# Nanobody substitutions against RecQ-mediated genome instability protein 2

Target, RecQ-mediated genome instability protein 2 from Mesangiospermae: MDYKLAALKLMSGQLKDVSTSKSGMTFGGILFQRAWIQGTLVAQTEQGRFYVDDGTGIVELQLSNEHLLRNWKIGMYVMTIGLLFMRTGEPPLIRVHKMVDLSGSPDREAMWYLEVIEAYKMFYDFSFEE

Starting nanobody, numbered sequentially along the chain: QVQLQESGGGLVQAGGSLRLSCAASGHTSSIIDTGWFRQAPGKEREFVGAIDSEGDFTSYADSVKDRFTISRDNAKNTVYLEMNNLKPEDTAVYYCAAQDEYYGSESDPNAYDYWGQGTQVTVSS

Predicted complex (target, then binder):
């Protein structure tokens, strides 16, 4: 499947503000399909399902068969990009297209919140201006 | 609308193998997941496994994950369930199902909008 829309850099806590429809999902009026989330793997369920926690919320990851060939462990800090599915009564789900272990790059975690804020101000513009 | 048709069921001896097919027709481009379920007499319908529309994501019930394989042929709009090392407890009516909107679980039968008629698999001891 060919995805022409850019993935949005988001904190998990922002996902509650995503609007869904038959035409797709929007955040701040921006149509998107994929989310870029970074956080720590905090739990593993069966069949390659992980919960990732970025300090603002929990997202469930579903890893592709290709990604399951790697050893992903609780405690790793990861970057994930994939298709976002909003669910009633359950954490949002990401079907992972790309996943990178960033545990060896502690600066990436420290900078991530600022990267999301930067993306928000440049692209997702809400009524923050005063 | 999506229509699903299972085939390939039958009688097989324990230890044997069988491959089921689920042919989809209609508005098949909307399908996100195709799942296999089974129901033995007097039991609730139980999840067997699922596959996404690209074939990149598969999942299986614990009871079958080392014996059953789900695959797909998108040119034929067909999903397969390859069952190996069959046991008498695998005896059931096998159903394929599809969802065109993801409700957060591939193992929940209530998440699936379209169902086939089922095909009987009987494993003799």

All structures and outcomes here come from computational predictions assessed at the interface, not from measurements.

## The CDR loops

Trial 1 puts D52Y/E54V in CDR2 and Y103W in CDR3. The starting nanobody, our first template, has no reliably predicted binding position, so the old residues have no assignable contacts. The modelled interface deteriorates. The variant's placement is also uncertain, leaving no structural explanation.

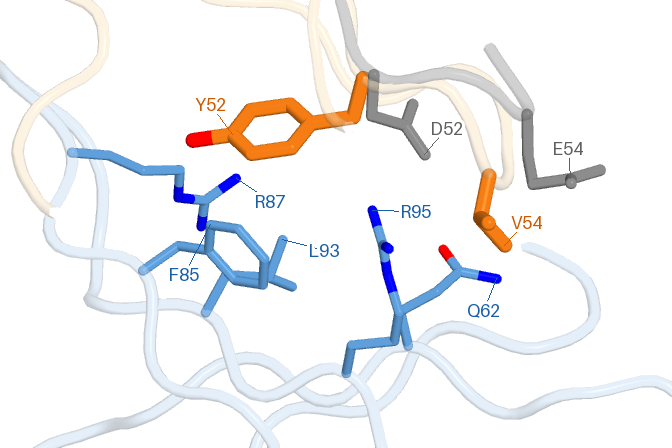
E54V and D52Y near the target's Phe85 and Arg95, with the old binder laid onto the new pose (old side chains gray, new orange, target residues blue). Only one of the repeated predictions is pictured each time, with dashes for its possible hydrogen bonds; the text follows the consensus of the predictions, so the two can differ.

Trial 2 makes D52G/D56Y, replacing two CDR2 aspartates with no known partners. Again the modelled interface deteriorates, and without a dependable pose the cause is unclear.

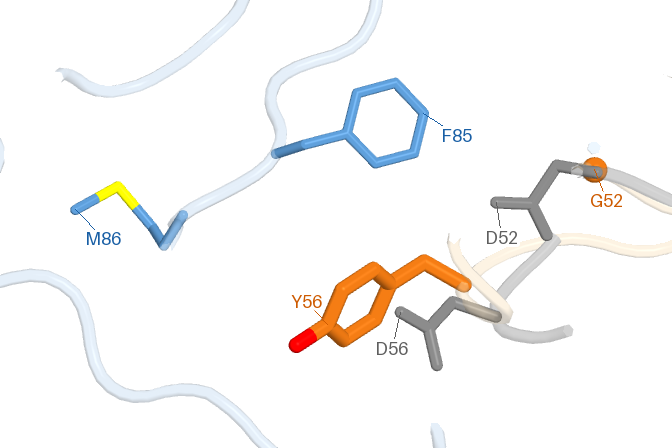
D56Y and D52G near the target's Phe85 and Met86, with the old binder laid onto the new pose.

Trial 3, F57N/Y102E, exchanges an aromatic residue in CDR2 and another in CDR3, neither with established contacts, for polar ones. The result is a deterioration, still with no trustworthy placement to interpret.

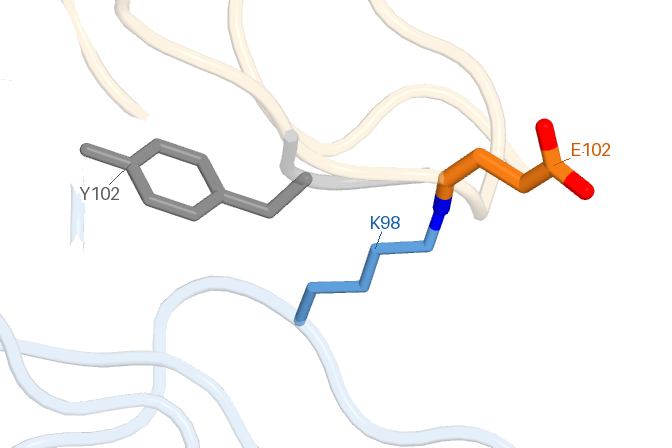
Y102E near the target's Lys98, with the old binder laid onto the new pose.

Trial 4 combines D33S in CDR1 with Q99R in CDR3, also at positions without known partners. The modelled interface improves greatly, and a credible pose appears. The binder's Ser33 hydrogen bonds to the target's Arg95, while its Arg99 lies against the target's Phe85. A small hydroxyl may fit beside Arg95 better than a carboxylate, and arginine suits an aromatic neighbour, but their contributions cannot be separated. This becomes the template.

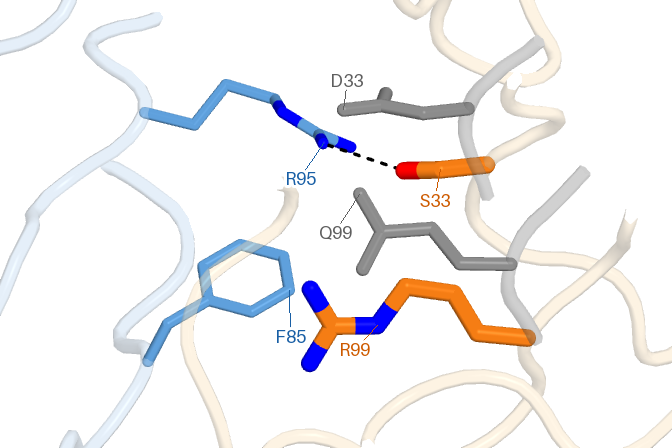
D33S and Q99R with the target's Phe85 and Arg95.

## Contacts with the target's Asn65 and Lys22

Trial 5 is D56N in CDR2. The binder's Asp56 makes two hydrogen bonds from its backbone to the target's Asn65, one of them main chain to main chain. The modelled interface is essentially unchanged, so the template stays. Asn56 keeps the bond between main chains, suggesting that the negative charge matters little here.

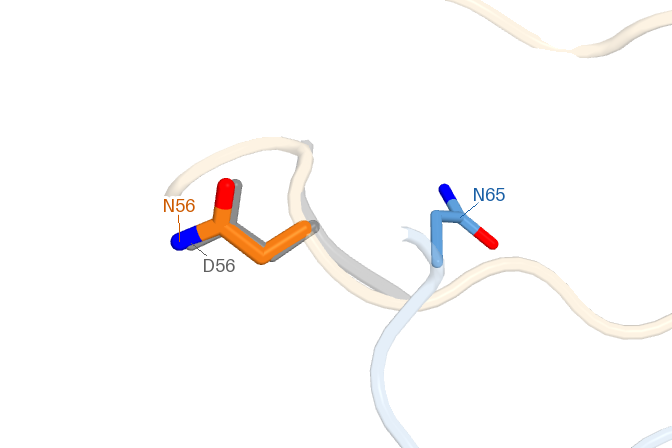
D56N beside the target's Asn65.

Trial 6 pairs I32V with D100E. In CDR1, Ile32 rests on the target's Phe85; in CDR3, Asp100 forms a salt bridge with the target's Lys22. The modelled interface deteriorates sharply, and the pose becomes unreliable. Valine may be too short to pack well, or glutamate may misplace the charge; this trial cannot tell which.

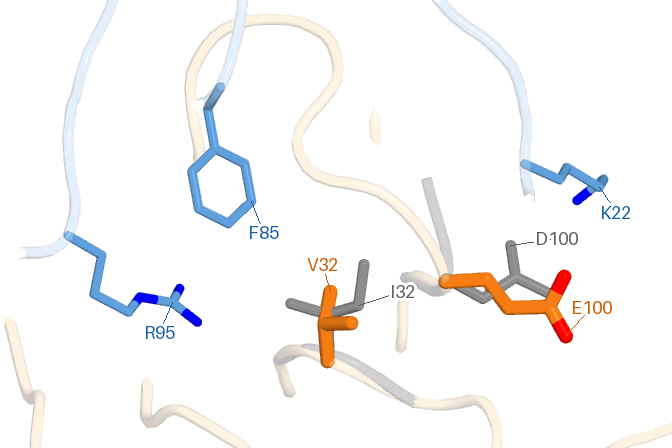
I32V and D100E, laid onto the earlier pose, with the target's Lys22, Phe85 and Arg95.

## CDR3 and the target's Phe85 strand

Trial 7 makes Y102R in CDR3. Tyr102 touches the target's Gly24, Met25, Gln33 and Phe85, hydrogen bonds to Gln33, and pairs its backbone with that of Met86. The modelled interface improves, giving a new template.

Arg102 keeps the backbone pairing and packs against the target's Met25, Gln33, Leu83, Leu84 and Phe85. It also hydrogen bonds to the main chain of the target's Phe32, Gln33 and Leu84. The likely advantage is that arginine offers a long stem for packing and a tip that donates hydrogen bonds to several carbonyls, where tyrosine has just one hydroxyl.

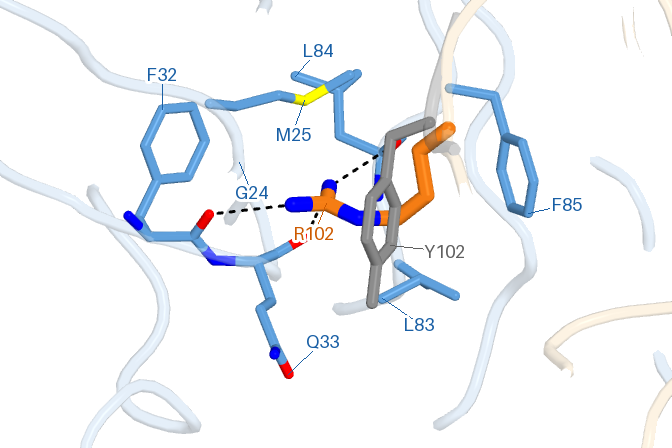
Y102R among the target's Met25, Phe32, Gln33, Leu83, Leu84 and Phe85.

Trial 8 takes D100E alone, again changing the aspartate that bridges to the target's Lys22. The modelled interface holds about level, and the template stays. Glu100 has no consistent target contact, so that salt bridge looks dispensable. This points toward I32V as the problem in trial 6, although the template has changed since then.

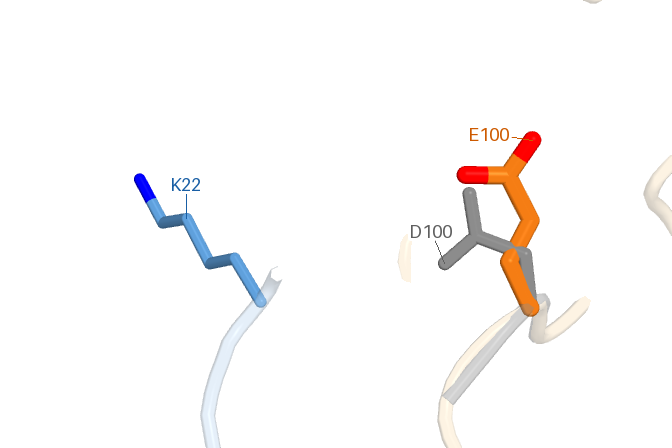
D100E and the target's Lys22.

Trial 9 is I32L/R102Y/E106D. The binder's Ile32 packs against the target's Phe85 and makes a backbone hydrogen bond to Arg95. Arg102 holds the contacts just described, and CDR3's Glu106 forms a salt bridge with the target's Arg49. A large deterioration follows, with no dependable pose. Tyr102 supported a pose earlier, so its return is probably not the whole explanation. Leucine's different branching or aspartate's shorter reach may add to the cost.

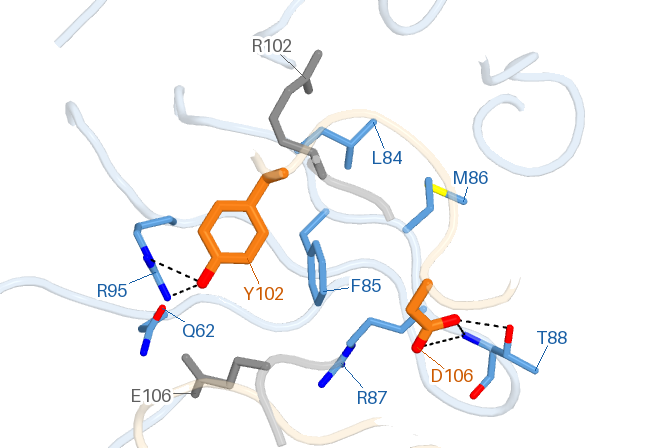
R102Y and E106D, with target residues including Leu84, Phe85, Met86 and Arg95.

## The CDR2 face and CDR3 backbone

Trial 10 makes S29G/F57K. CDR1's Ser29 only grazes the target's Met1, whereas CDR2's Phe57 lies across the target's Gln62, Leu63, Ser64, Arg95, Val96 and His97. The modelled interface deteriorates severely, and placement becomes uncertain. Losing a broad ring and putting a positive charge near Arg95 is a plausible cause, though glycine could also loosen CDR1.

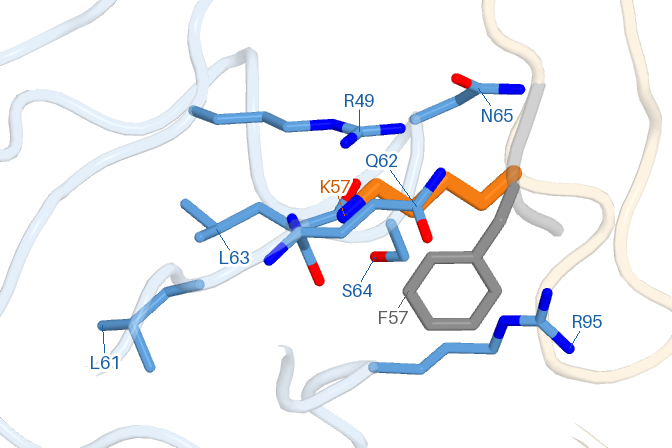
F57K, laid onto the earlier pose, near the target's Gln62, Leu63, Ser64 and Arg95.

Trial 11 rewrites part of CDR3 with Y103I/G104M/S105N. Tyr103 packs against the target's Met86 and hydrogen bonds to Thr88, Gly104 pairs its backbone with Met86, and Ser105 just brushes the target's Arg87 and Glu90. Here too the modelled interface deteriorates heavily, leaving no reliable pose. Isoleucine cannot supply tyrosine's hydroxyl, and a side chain at 104 may obstruct the backbone pairing, but neither effect is isolated.

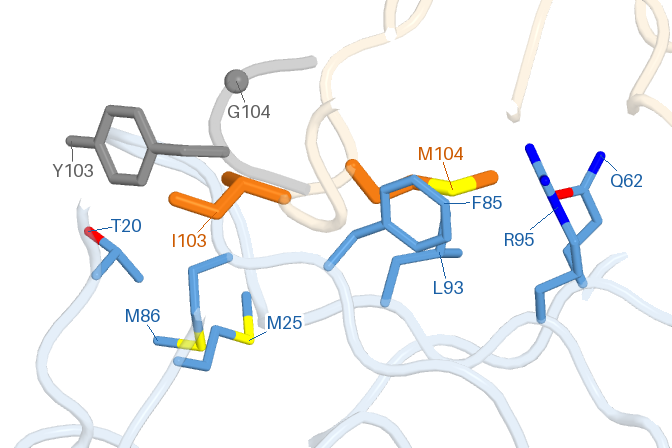
G104M and Y103I, laid onto the earlier pose, with target residues including Phe85 and Met86.

Trial 12 is D56K/F57V/E106I. It changes the binder's backbone partner for the target's Asn65, the ring covering the target's Gln62 to Ser64 and Arg95 to His97, and the acid paired with the target's Arg49. The deterioration is again large, and the model cannot settle on a pose. Reduced packing at 57 and a missing charge at 106 could both contribute.

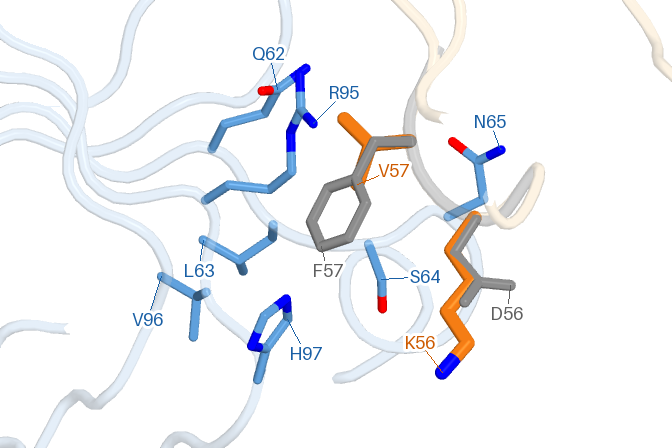
F57V and D56K, laid onto the earlier pose, near the target's Gln62, Ser64, Asn65 and Arg95.

Trial 13 brings D56R/S59Y in CDR2 together with E101S in CDR3. Asp56 bonds through its backbone to the target's Asn65, Ser59 lightly touches the target's Arg49 and Gln62, and Glu101 packs and forms a salt bridge with the target's Lys22. The modelled interface improves, and this becomes the template.

Arg56 keeps the main-chain pairing and adds a salt bridge to the target's Glu66. Tyr59 packs against the target's Gln47 and Arg49, while Ser101 gives up Lys22 and only skims Phe85. In the framework, Lys65 gains a salt bridge to the target's Glu46, and Asp62 loses its hydrogen bond to the target's Gln47. The added charge pairing and packing probably outweigh the losses, though no single substitution can be credited.

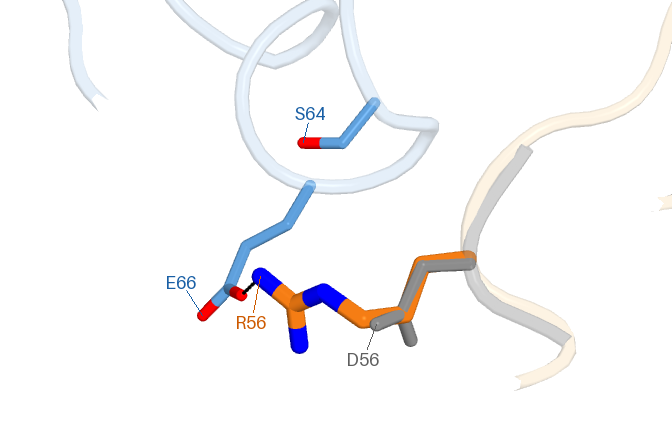
D56R with the target's Ser64 and Glu66.

## Around the target's Arg95 and Gln33

Trial 14 makes S33N/D52Y/F57W. All three old residues meet the target's Arg95: Ser33 by a hydrogen bond, Asp52 by packing, and Phe57 as part of its broad patch. The modelled interface deteriorates greatly.

Tyr52 packs against the target's Phe85 and Arg95. Trp57 touches the target's His97 and hydrogen bonds to its Val96 backbone, but no longer packs on Leu63 or Val96. The binder's Thr58 gains a backbone hydrogen bond to the target's Gln62. However, Asn33 has no stable contact, and the binder loses both Ile32's bond to Arg95 and Lys65's bridge to Glu46. The larger side chains may crowd Arg95 and shift the binder, so new contacts need not mean a better fit.

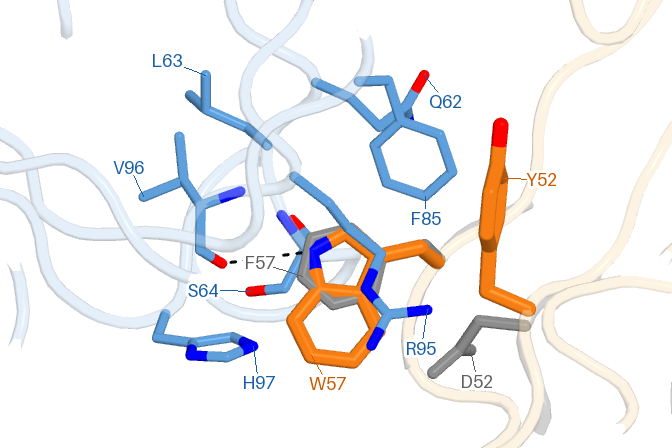
F57W and D52Y with target residues including Phe85, Arg95, Val96 and His97.

Trial 15, R56D/Y59S/R102Y, restores three starting residues. Arg56 currently bridges to the target's Glu66, Tyr59 covers its Gln47 and Arg49, and Arg102 bonds to its Phe32, Gln33 and Leu84 backbone. The modelled interface deteriorates. Those contacts disappear or fade, as does the binder's Lys65 bridge to the target's Glu46. Tyr102 packs against the target's Ser23, Gly24, Met25, Gln33 and Phe85, and the binder's Asp62 regains the target's Gln47, apparently without making up the difference. This agrees with trials 7 and 13, without separating the three reversions.

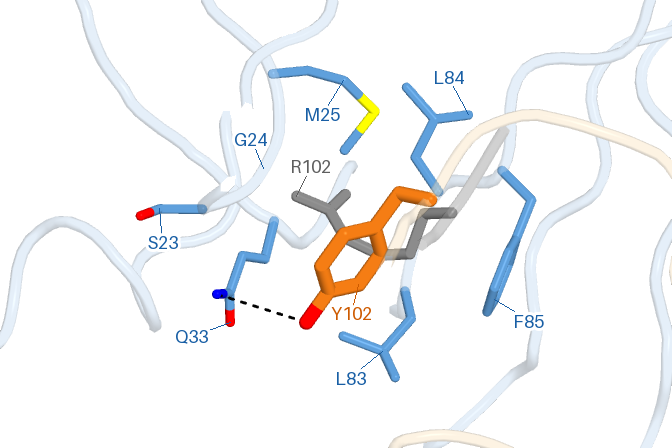
R102Y among the target's Ser23, Gly24, Met25, Gln33, Leu83, Leu84 and Phe85.

## What the target wants from a binder

The best design comes from trial 13 and carries D33S/D56R/S59Y/Q99R/E101S/Y102R. Its modelled interface is greatly improved over the start and is predicted with confidence.

Final nanobody: QVQLQESGGGLVQAGGSLRLSCAASGHTSSIISTGWFRQAPGKEREFVGAIDSEGRFTYYADSVKDRFTISRDNAKNTVYLEMNNLKPEDTAVYYCAARDSRYGSESDPNAYDYWGQGTQVTVSS

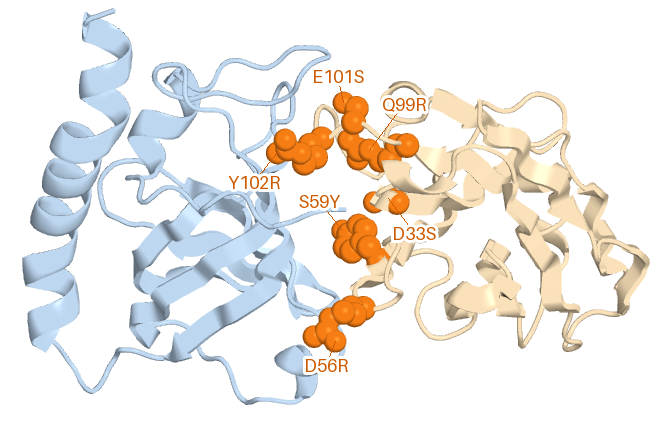
The final complex, with the target pale blue, the binder pale orange and side chains that differ from the start as orange spheres.

The predictions favor a binder that surrounds the target's Phe85 with Ile32, Arg99 and Arg102, and meets the target's Arg95 with small residues, Ser33 and Asp52, beside the ring of Phe57. Arg102 has the clearest individual support, probably because its hydrogen bond donors reach the target's backbone. The binder's Tyr103 and Gly104 complete the contact along the target's Met86.

At the edges, the models favor complementary charges: the binder's Arg56 for the target's Glu66, Lys65 for Glu46, and Glu106 for Arg49, with Tyr59 adding aromatic packing. Salt bridges to the target's Lys22 appear optional, and the binder's Asp62 remains near the like-charged Glu46.

The predictions argue against adding bulk around the target's Arg95, replacing the binder's Ile32, Phe57 or Glu106, or rebuilding its Tyr103 and Gly104 segment. Those warnings come from combined substitutions, so each is less certain for any one position.